Student: The target is a dUTPase from Eubacteriales, possibly just one domain of it: MYHIAKLYQNEEKRLASSGEEIFSRQFFDKALLNFMSQLGMLYQTLSRKANRKELMGAYVNGFKGILTIGVALHCQEDISEPEIGSDRPLSEQVFFELYEKCNVLTYTLKDSAFYSLFSSYLALGKMLGLNFDDISYVYYEEKD

The starting nanobody is: EVQLVESGGGLVQAGGSLRLSCVASGITIEDSFVAWYRQPPGNERDWVATIRSSTPYYADSVKGRFTVSRDNAKNTLYLQMNSLEPEDTATYYCWDTFRKIWGQGTLVTVSS

Computed backbone of the complex, before any changes:
């Protein structure tokens, strides 16, 4: 069982203290577009064959972004680690699939669409060889 | 205090039309995401249609037959349903994503 509930709670507290209205269409759109931007930056990091520290940092930036989306949608449930290991090679198709899930979320507005997106992002982290404890540690070490 | 109230359902022959309304109170529909869902008998609720700003989106099963629209002055979301088929029989709901609130629903029955 992931400790994702604590991460949501931390992100929710940070957002609440900002004074921004986070339960609005405008905030959701901004959060989702920010996540899509972070996903592109993560791809750039991979394309440049950046070191493991840079790769982890880029991944954690996207991880923060998806938690923000989850808070905006009131989706603070624990998400199970994907059952299937990374048995397909990492490719550009993985990123295209993530972008497609972002697009579907914009108009279905369904919890299951968000959970599908989040699970696919966690699977990407596993494909990259990033374990959840290290992701969580880097998340808490970054002050932003 | 937030409420979504659907109306306009009923019994209609296949090929017929109905117009559903969803009146919101306690929120401003344009500032939220309110979508149409439906629950066929014995099944889960399925997404039907959403309008974002002025751009409508539809499930494949209703595209070309249903039209979603919003009247901001009346704080109301509409679903115009044309060329109805027996498979469209369901309870139709409004859903406010940000507040996790369903309306009570309005039943649509399409007979052959």
């Amino acid at each position: 069982m992931y400790h994702i509930a604590k991460l949501y709670q931390n992100e929710e507290k940070r957002l609440a203290s900002s004074g921004e209205e986070i339960f609005s269409r405008q905030f959701f759109d901004k959060a989702l577009l920010n996540f899509m931007s972070q996903l592109g930056m993560l791809y750039q990091t991979l394309s440049r064959k950046a070191n493991r520290k840079e790769l982890m940092g880029a991944y954690v930036n996207g991880f923060k972004g998806i938690l923000t989306i989850g808070v905006a949608l009131h989706c603070q449930e624990d998400i199970s680690e994907p059952e299937i290991g990374s048995d397909r090679p990492l490719s550009e198709q993985v990123f295209f699939e993530l972008y497609e899930k972002c697009n579907v979320l914009t108009y279905t507005l369904k919890d299951s669409a968000f959970y599908s997106l989040f699970s696919s992002y966690l699977a990407l982290g596993k494909m990259l060889g990033l374990n959840f404890d290290d992701i969580s540690y880097v998340y808490y070490e970054e002050k932003d | 205090e937030v409420q979504l109230v659907e109306s306009g359902g009923g019994l209609v022959q296949a090929g017929g039309s109905l117009r559903l309304s969803c009146v919101a109170s306690g929120i401003t529909i344009e500032d939220s995401f309110v979508a149409w869902y439906r629950q066929p008998p014995g099944n889960e609720r399925d997404w039907v249609a959403t309008i974002r700003s002025s751009t409508p989106y539809y499930a494949d099963s209703v595209k070309g037959r249903f039209t979603v629209s919003r009247d901001n002055a009346k704080n109301t979301l509409y679903l115009q349903m044309n060329s109805l088929e027996p498979e469209d029989t369901a309870t139709y709901y409004c859903w406010d994503t940000f507040r996790k609130i369903w309306g009570q629903g309005t039943l649509v029955t399409v007979s052959s």

Which site are we looking at?

Tutor: A patch of helices and loops spanning target residues E21 to D29, A72 to C75 and T106 to D111. Numbering is sequential along each chain, with no antibody scheme. All structures and binding outcomes here are computed, not measured.

Student: Rank F33->I in CDR1, with F98->L and K100->R in CDR3, against the start. Which binds more strongly?

Tutor: The variant is predicted stronger and becomes the running best. The start has no reliable pose. Now binder I33 and L98 both nestle against target R25, F28 and L109, while binder R100 forms salt bridges with target D78 and D111. No single substitution can take the credit.

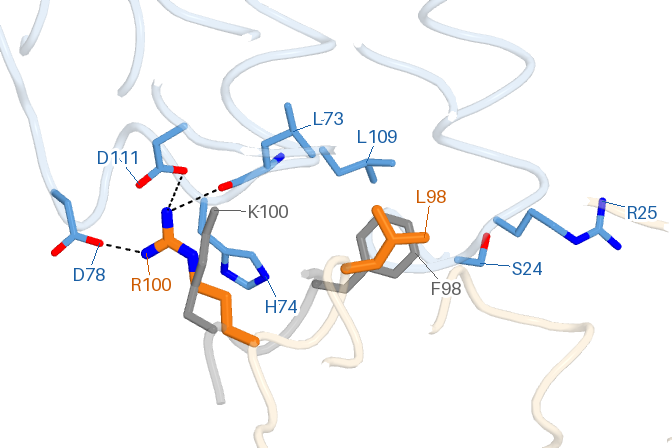
F98->L and K100->R near target R25, H74, D78 and D111, with old side chains gray, new ones orange and target residues blue. These views use one predicted model apiece and draw its polar contacts as dashes; the discussion ignores those that don't recur across predictions.

Student: Assume D31->G and CDR2's Y57->T are introduced. Does binding drop?

Tutor: Yes, the predicted drop is large, and the pose becomes uncertain. Binder D31 has a backbone hydrogen bond with target R25, and binder Y57 rests on target Y107. Glycine may loosen the loop, and threonine lacks the ring.

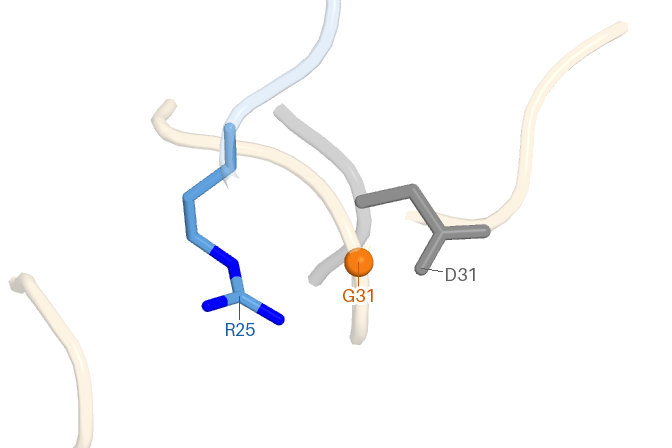
D31->G beside target R25, with the variant laid onto the earlier design's pose.

Student: Is S32->Q bad news for binding?

Tutor: Yes, predicted binding suffers. Binder S32 only grazes target R25, yet glutamine leaves no dependable pose. The contacts don't explain why.

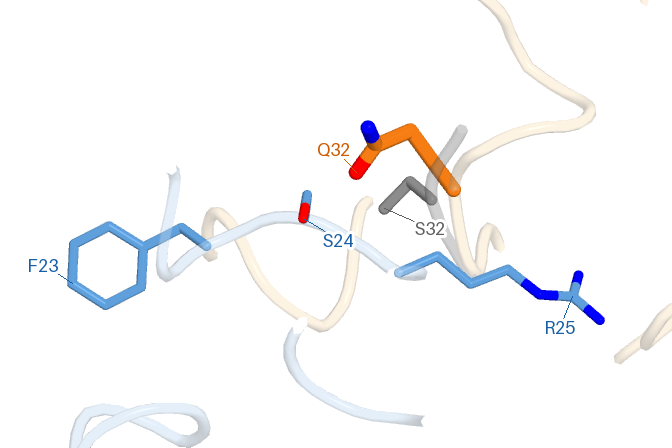
S32->Q near target F23, S24 and R25.

Student: How does D31->T with L98->F rank?

Tutor: It is predicted stronger and becomes the running best. Binder T31 only brushes target R25, without aspartate's backbone bond. Binder F98 keeps a backbone bond to target H74 and trades contact with L109 for F23. An aromatic ring may suit that hollow, though the substitutions aren't separated.

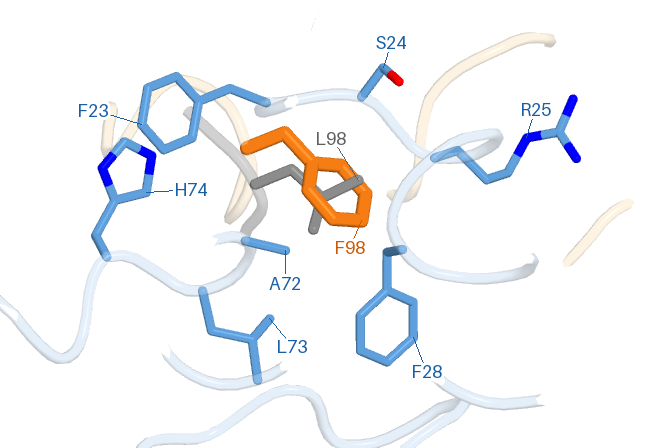
L98->F among target F23, R25, F28 and H74.

Student: Suppose we add T97->D and R99->G. Does binding fall?

Tutor: Yes, it is predicted to fall sharply, with no clear pose. Binder T97 lies against target L109, probably a poor neighbor for a charge. Binder R99 hydrogen-bonds to target F23's backbone, and glycine has no side chain to offer.

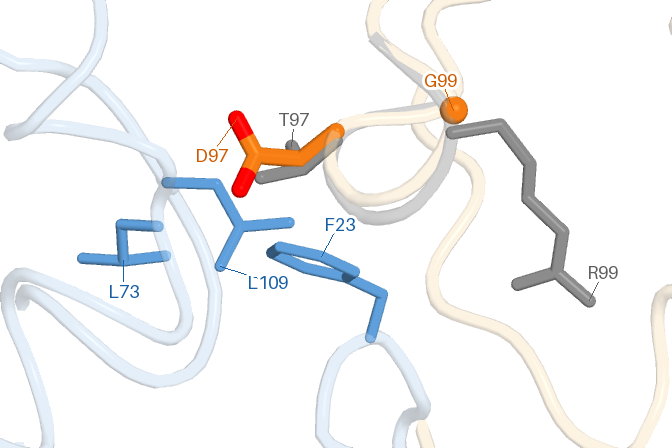
T97->D and R99->G near target F23, L73 and L109.

Student: Does I33->F hurt?

Tutor: Yes, modelled binding weakens. Isoleucine touches target R25 and L109, while phenylalanine keeps only L109. Binder R100 gains a salt bridge to target E77, but binder R99 loses its bond to target F23. The ring may fit less well and shift the binder.

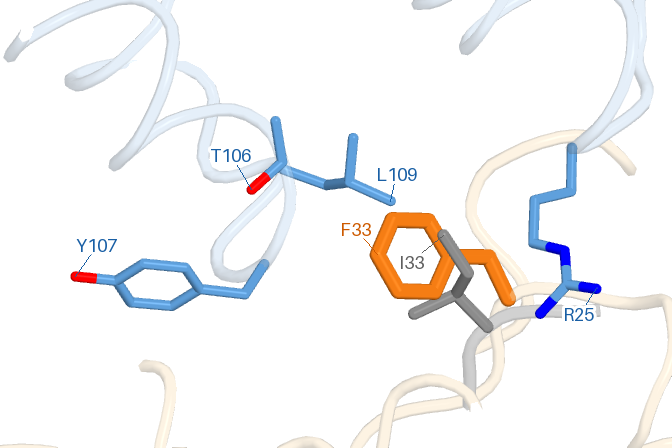
I33->F near target R25, Y107 and L109.

Student: Which is stronger, I33->W with R100->G or the running best?

Tutor: The running best, by a wide predicted margin, and the variant has no settled pose. Tryptophan may crowd target R25 and L109. Glycine gives up arginine's salt bridge to target D78, its bond to L73's backbone and its packing on H74.

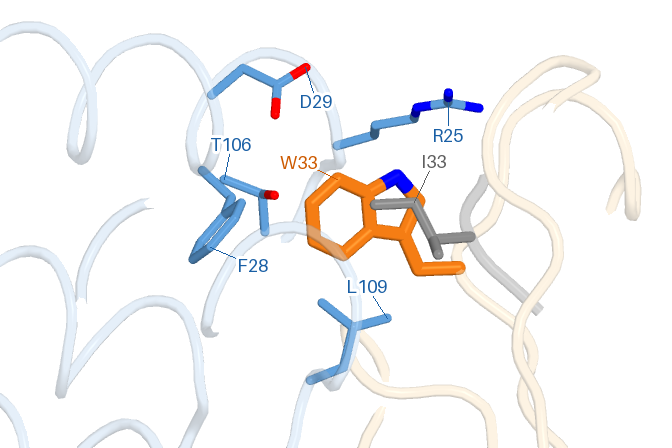
I33->W near target R25, F28 and L109.

Student: Assume R52->L, Y57->G and R100->G together. Is binding expected to drop?

Tutor: Yes, steeply, with no trustworthy pose. Binder R52, in CDR2, pairs with target D29 and bonds to T106's backbone, and leucine can do neither. The glycines remove the ring against target Y107 and the charge facing D78, so the blame can't be divided.

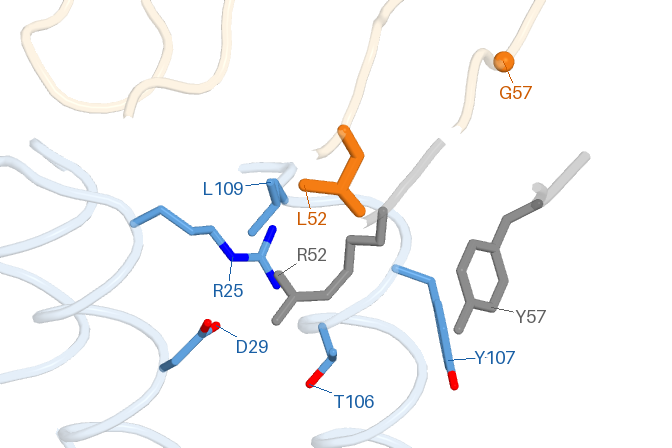
R52->L and Y57->G near target D29, T106 and Y107.

Student: Is I33->F with W95->M a problem?

Tutor: Yes, predicted binding declines. Binder F33 touches target T106, Y107 and L109 but leaves R25, and M95 loses tryptophan's faint contact with target L109. Binder W47 and F98 gain packing, yet R99 again lets go of target F23. I33->F also ranks lower alone, so methionine's role is unclear.

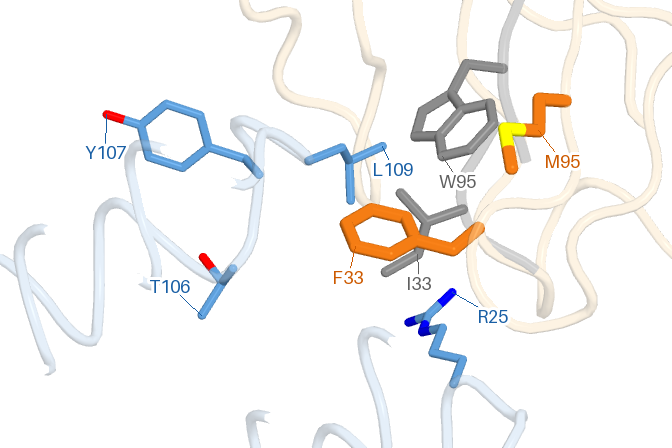
I33->F and W95->M near target R25, Y107 and L109.

Student: Rank S32->H with R100->L against the running best.

Tutor: The running best is predicted stronger. Binder H32 finds no lasting partner. Binder L100 still leans on target H74 but cannot bond to L73's backbone or pair with D78, which plausibly contributes.

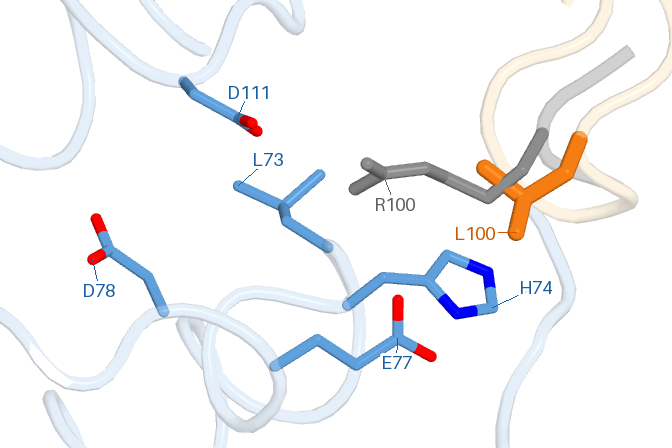
R100->L near target L73, H74 and D78.

Student: With T31->A and S32->G, does binding drop?

Tutor: Yes, it is predicted to. Binder A31 skims target R25 as threonine does, and G32 loses serine's light touch there. Such small contact changes explain little, though CDR1 may become more flexible.

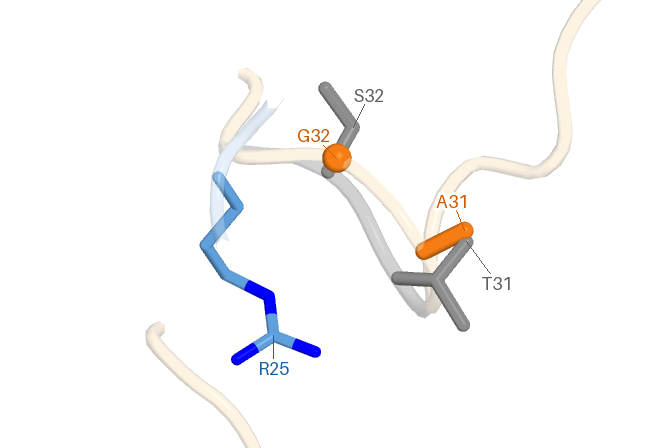
T31->A and S32->G beside target R25.

Student: Is S32->Q with R100->K bad news?

Tutor: No, predicted binding rises, making this the running best. Binder Q32 bonds to target R25's backbone, and binder T31 gains a backbone bond to target Q26. Binder K100 pairs with target E77 instead of D78 and lacks the L73 bond. Since S32->Q alone ranks lower in the earlier design, its effect seems to depend on the residues at binder positions 31, 98 or 100.

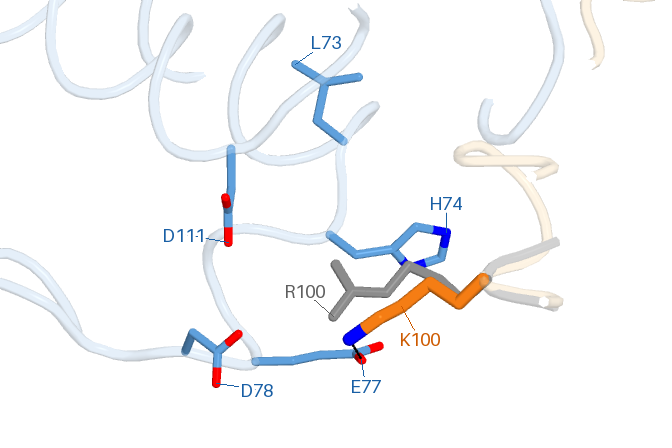
R100->K near target H74, E77 and D78.

Student: How does T97->G compare with that?

Tutor: It is predicted stronger and takes over as the running best. Glycine gives up threonine's packing and hydrogen bond with target L109, and binder R45 loses a backbone bond to target K110. But binder K100 now bonds to target L73's backbone and switches from E77 to D111. Removing the side chain may let CDR3 settle more favorably.

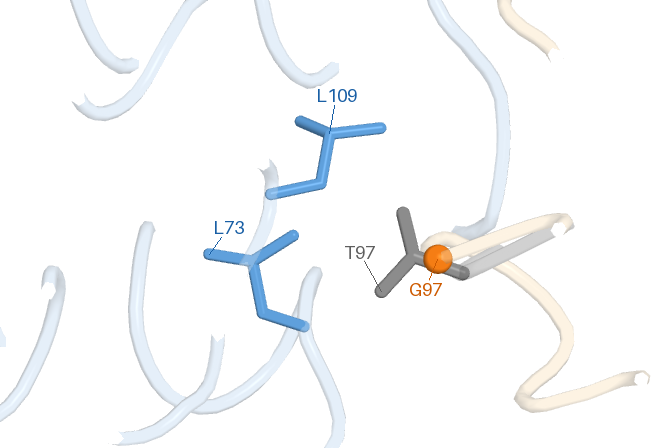
T97->G near target L73 and L109.

Student: Assume R52->Q and F98->I. Does binding weaken?

Tutor: Yes, greatly, in the prediction. Binder Q52 avoids a like charge near target R25 but loses the D29 salt bridge and the T106 bond. Binder I98 no longer reaches target R25 or L73, and binder T31, Q32 and R99 each lose a hydrogen bond. Either substitution could be responsible.

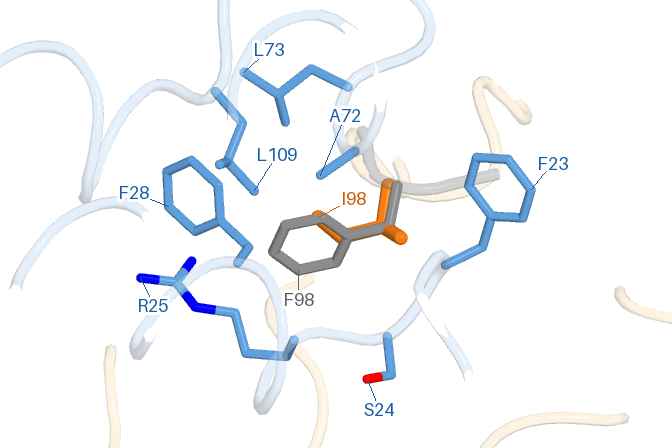
F98->I among target F23, R25, F28 and L73.

Student: Is R99->F harmful?

Tutor: Yes, computed binding suffers. The ring packs against target F23 but cannot bond to its backbone as arginine does. Binder T31 and Q32 also lose bonds to the target's R25 and Q26 stretch, suggesting the effect spreads to CDR1.

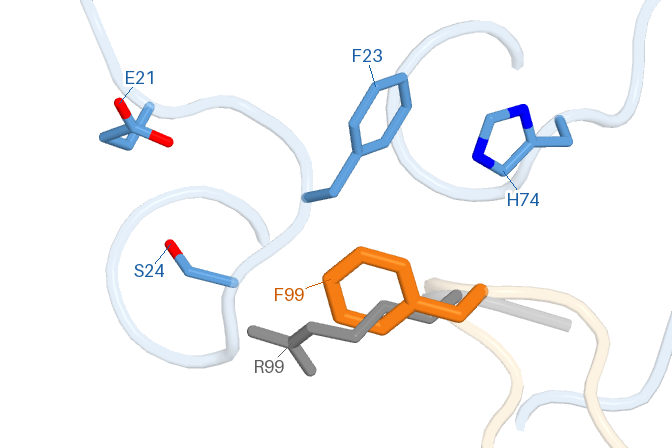
R99->F near target E21, F23 and S24.

Student: Rank K100->I against the running best.

Tutor: The running best is predicted far stronger. Isoleucine keeps contact with target H74 but loses the D111 salt bridge and the L73 bond, while binder Q32, W47 and R52 also lose contacts. As with leucine and glycine, the likely problem is the missing positive group beside acidic target residues.

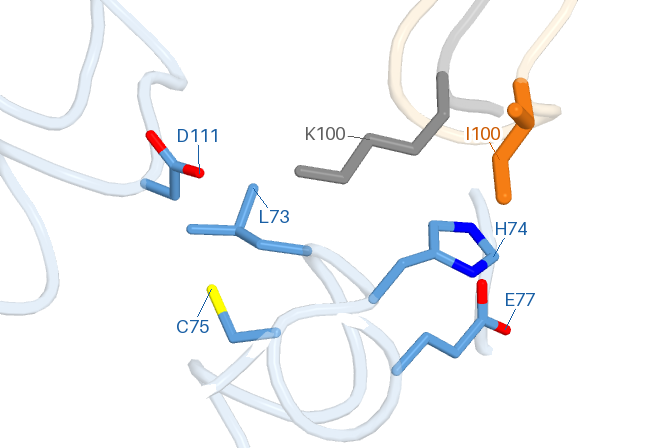
K100->I near target L73, H74 and D111.

Student: Which design is best overall?

Tutor: The one carrying D31->T, S32->Q, F33->I and T97->G, with F98 and K100 back as they began. It is predicted to bind far better than the start, with moderate confidence in its interface: EVQLVESGGGLVQAGGSLRLSCVASGITIETQIVAWYRQPPGNERDWVATIRSSTPYYADSVKGRFTVSRDNAKNTLYLQMNSLEPEDTATYYCWDGFRKIWGQGTLVTVSS

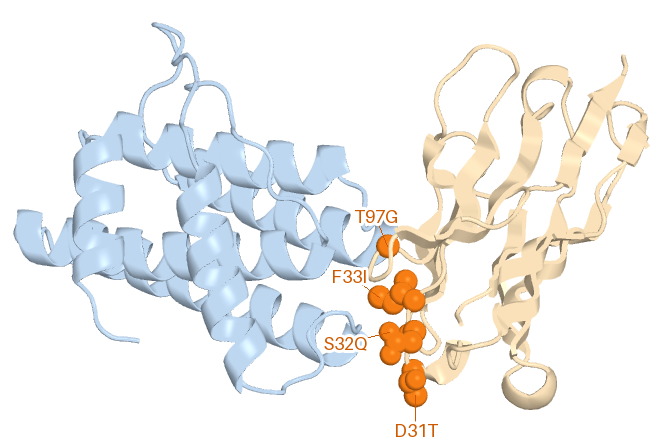
The whole final complex, with the target pale blue, the binder pale orange and side chains that differ from the start as orange spheres.

Student: So what does this target want from a binder?

Tutor: In CDR3, the predictions favor a positive side chain at 100 facing target D111 and its acidic neighbors, and arginine at 99 bonding to target F23's backbone. They also favor glycine at 97 and, less certainly, phenylalanine at 98 among target F23, F28, L73 and L109.

In CDR1, they favor isoleucine at 33 against target R25 and L109, with T31 and Q32 bonding to target R25 and Q26, though glutamine's value depends on context. Binder R52 pairs with target D29 and Y57 covers target Y107, but both are only changed alongside other positions. Binder Y37, W47 and T50 bond to the backbone of target Y107 or T108 and remain untested.

The predictions argue against aromatic bulk at binder position 33, uncharged residues at 100 and replacing R99. With weaker evidence, they also discourage a negative charge at 97 and removing R52's charge or Y57's ring.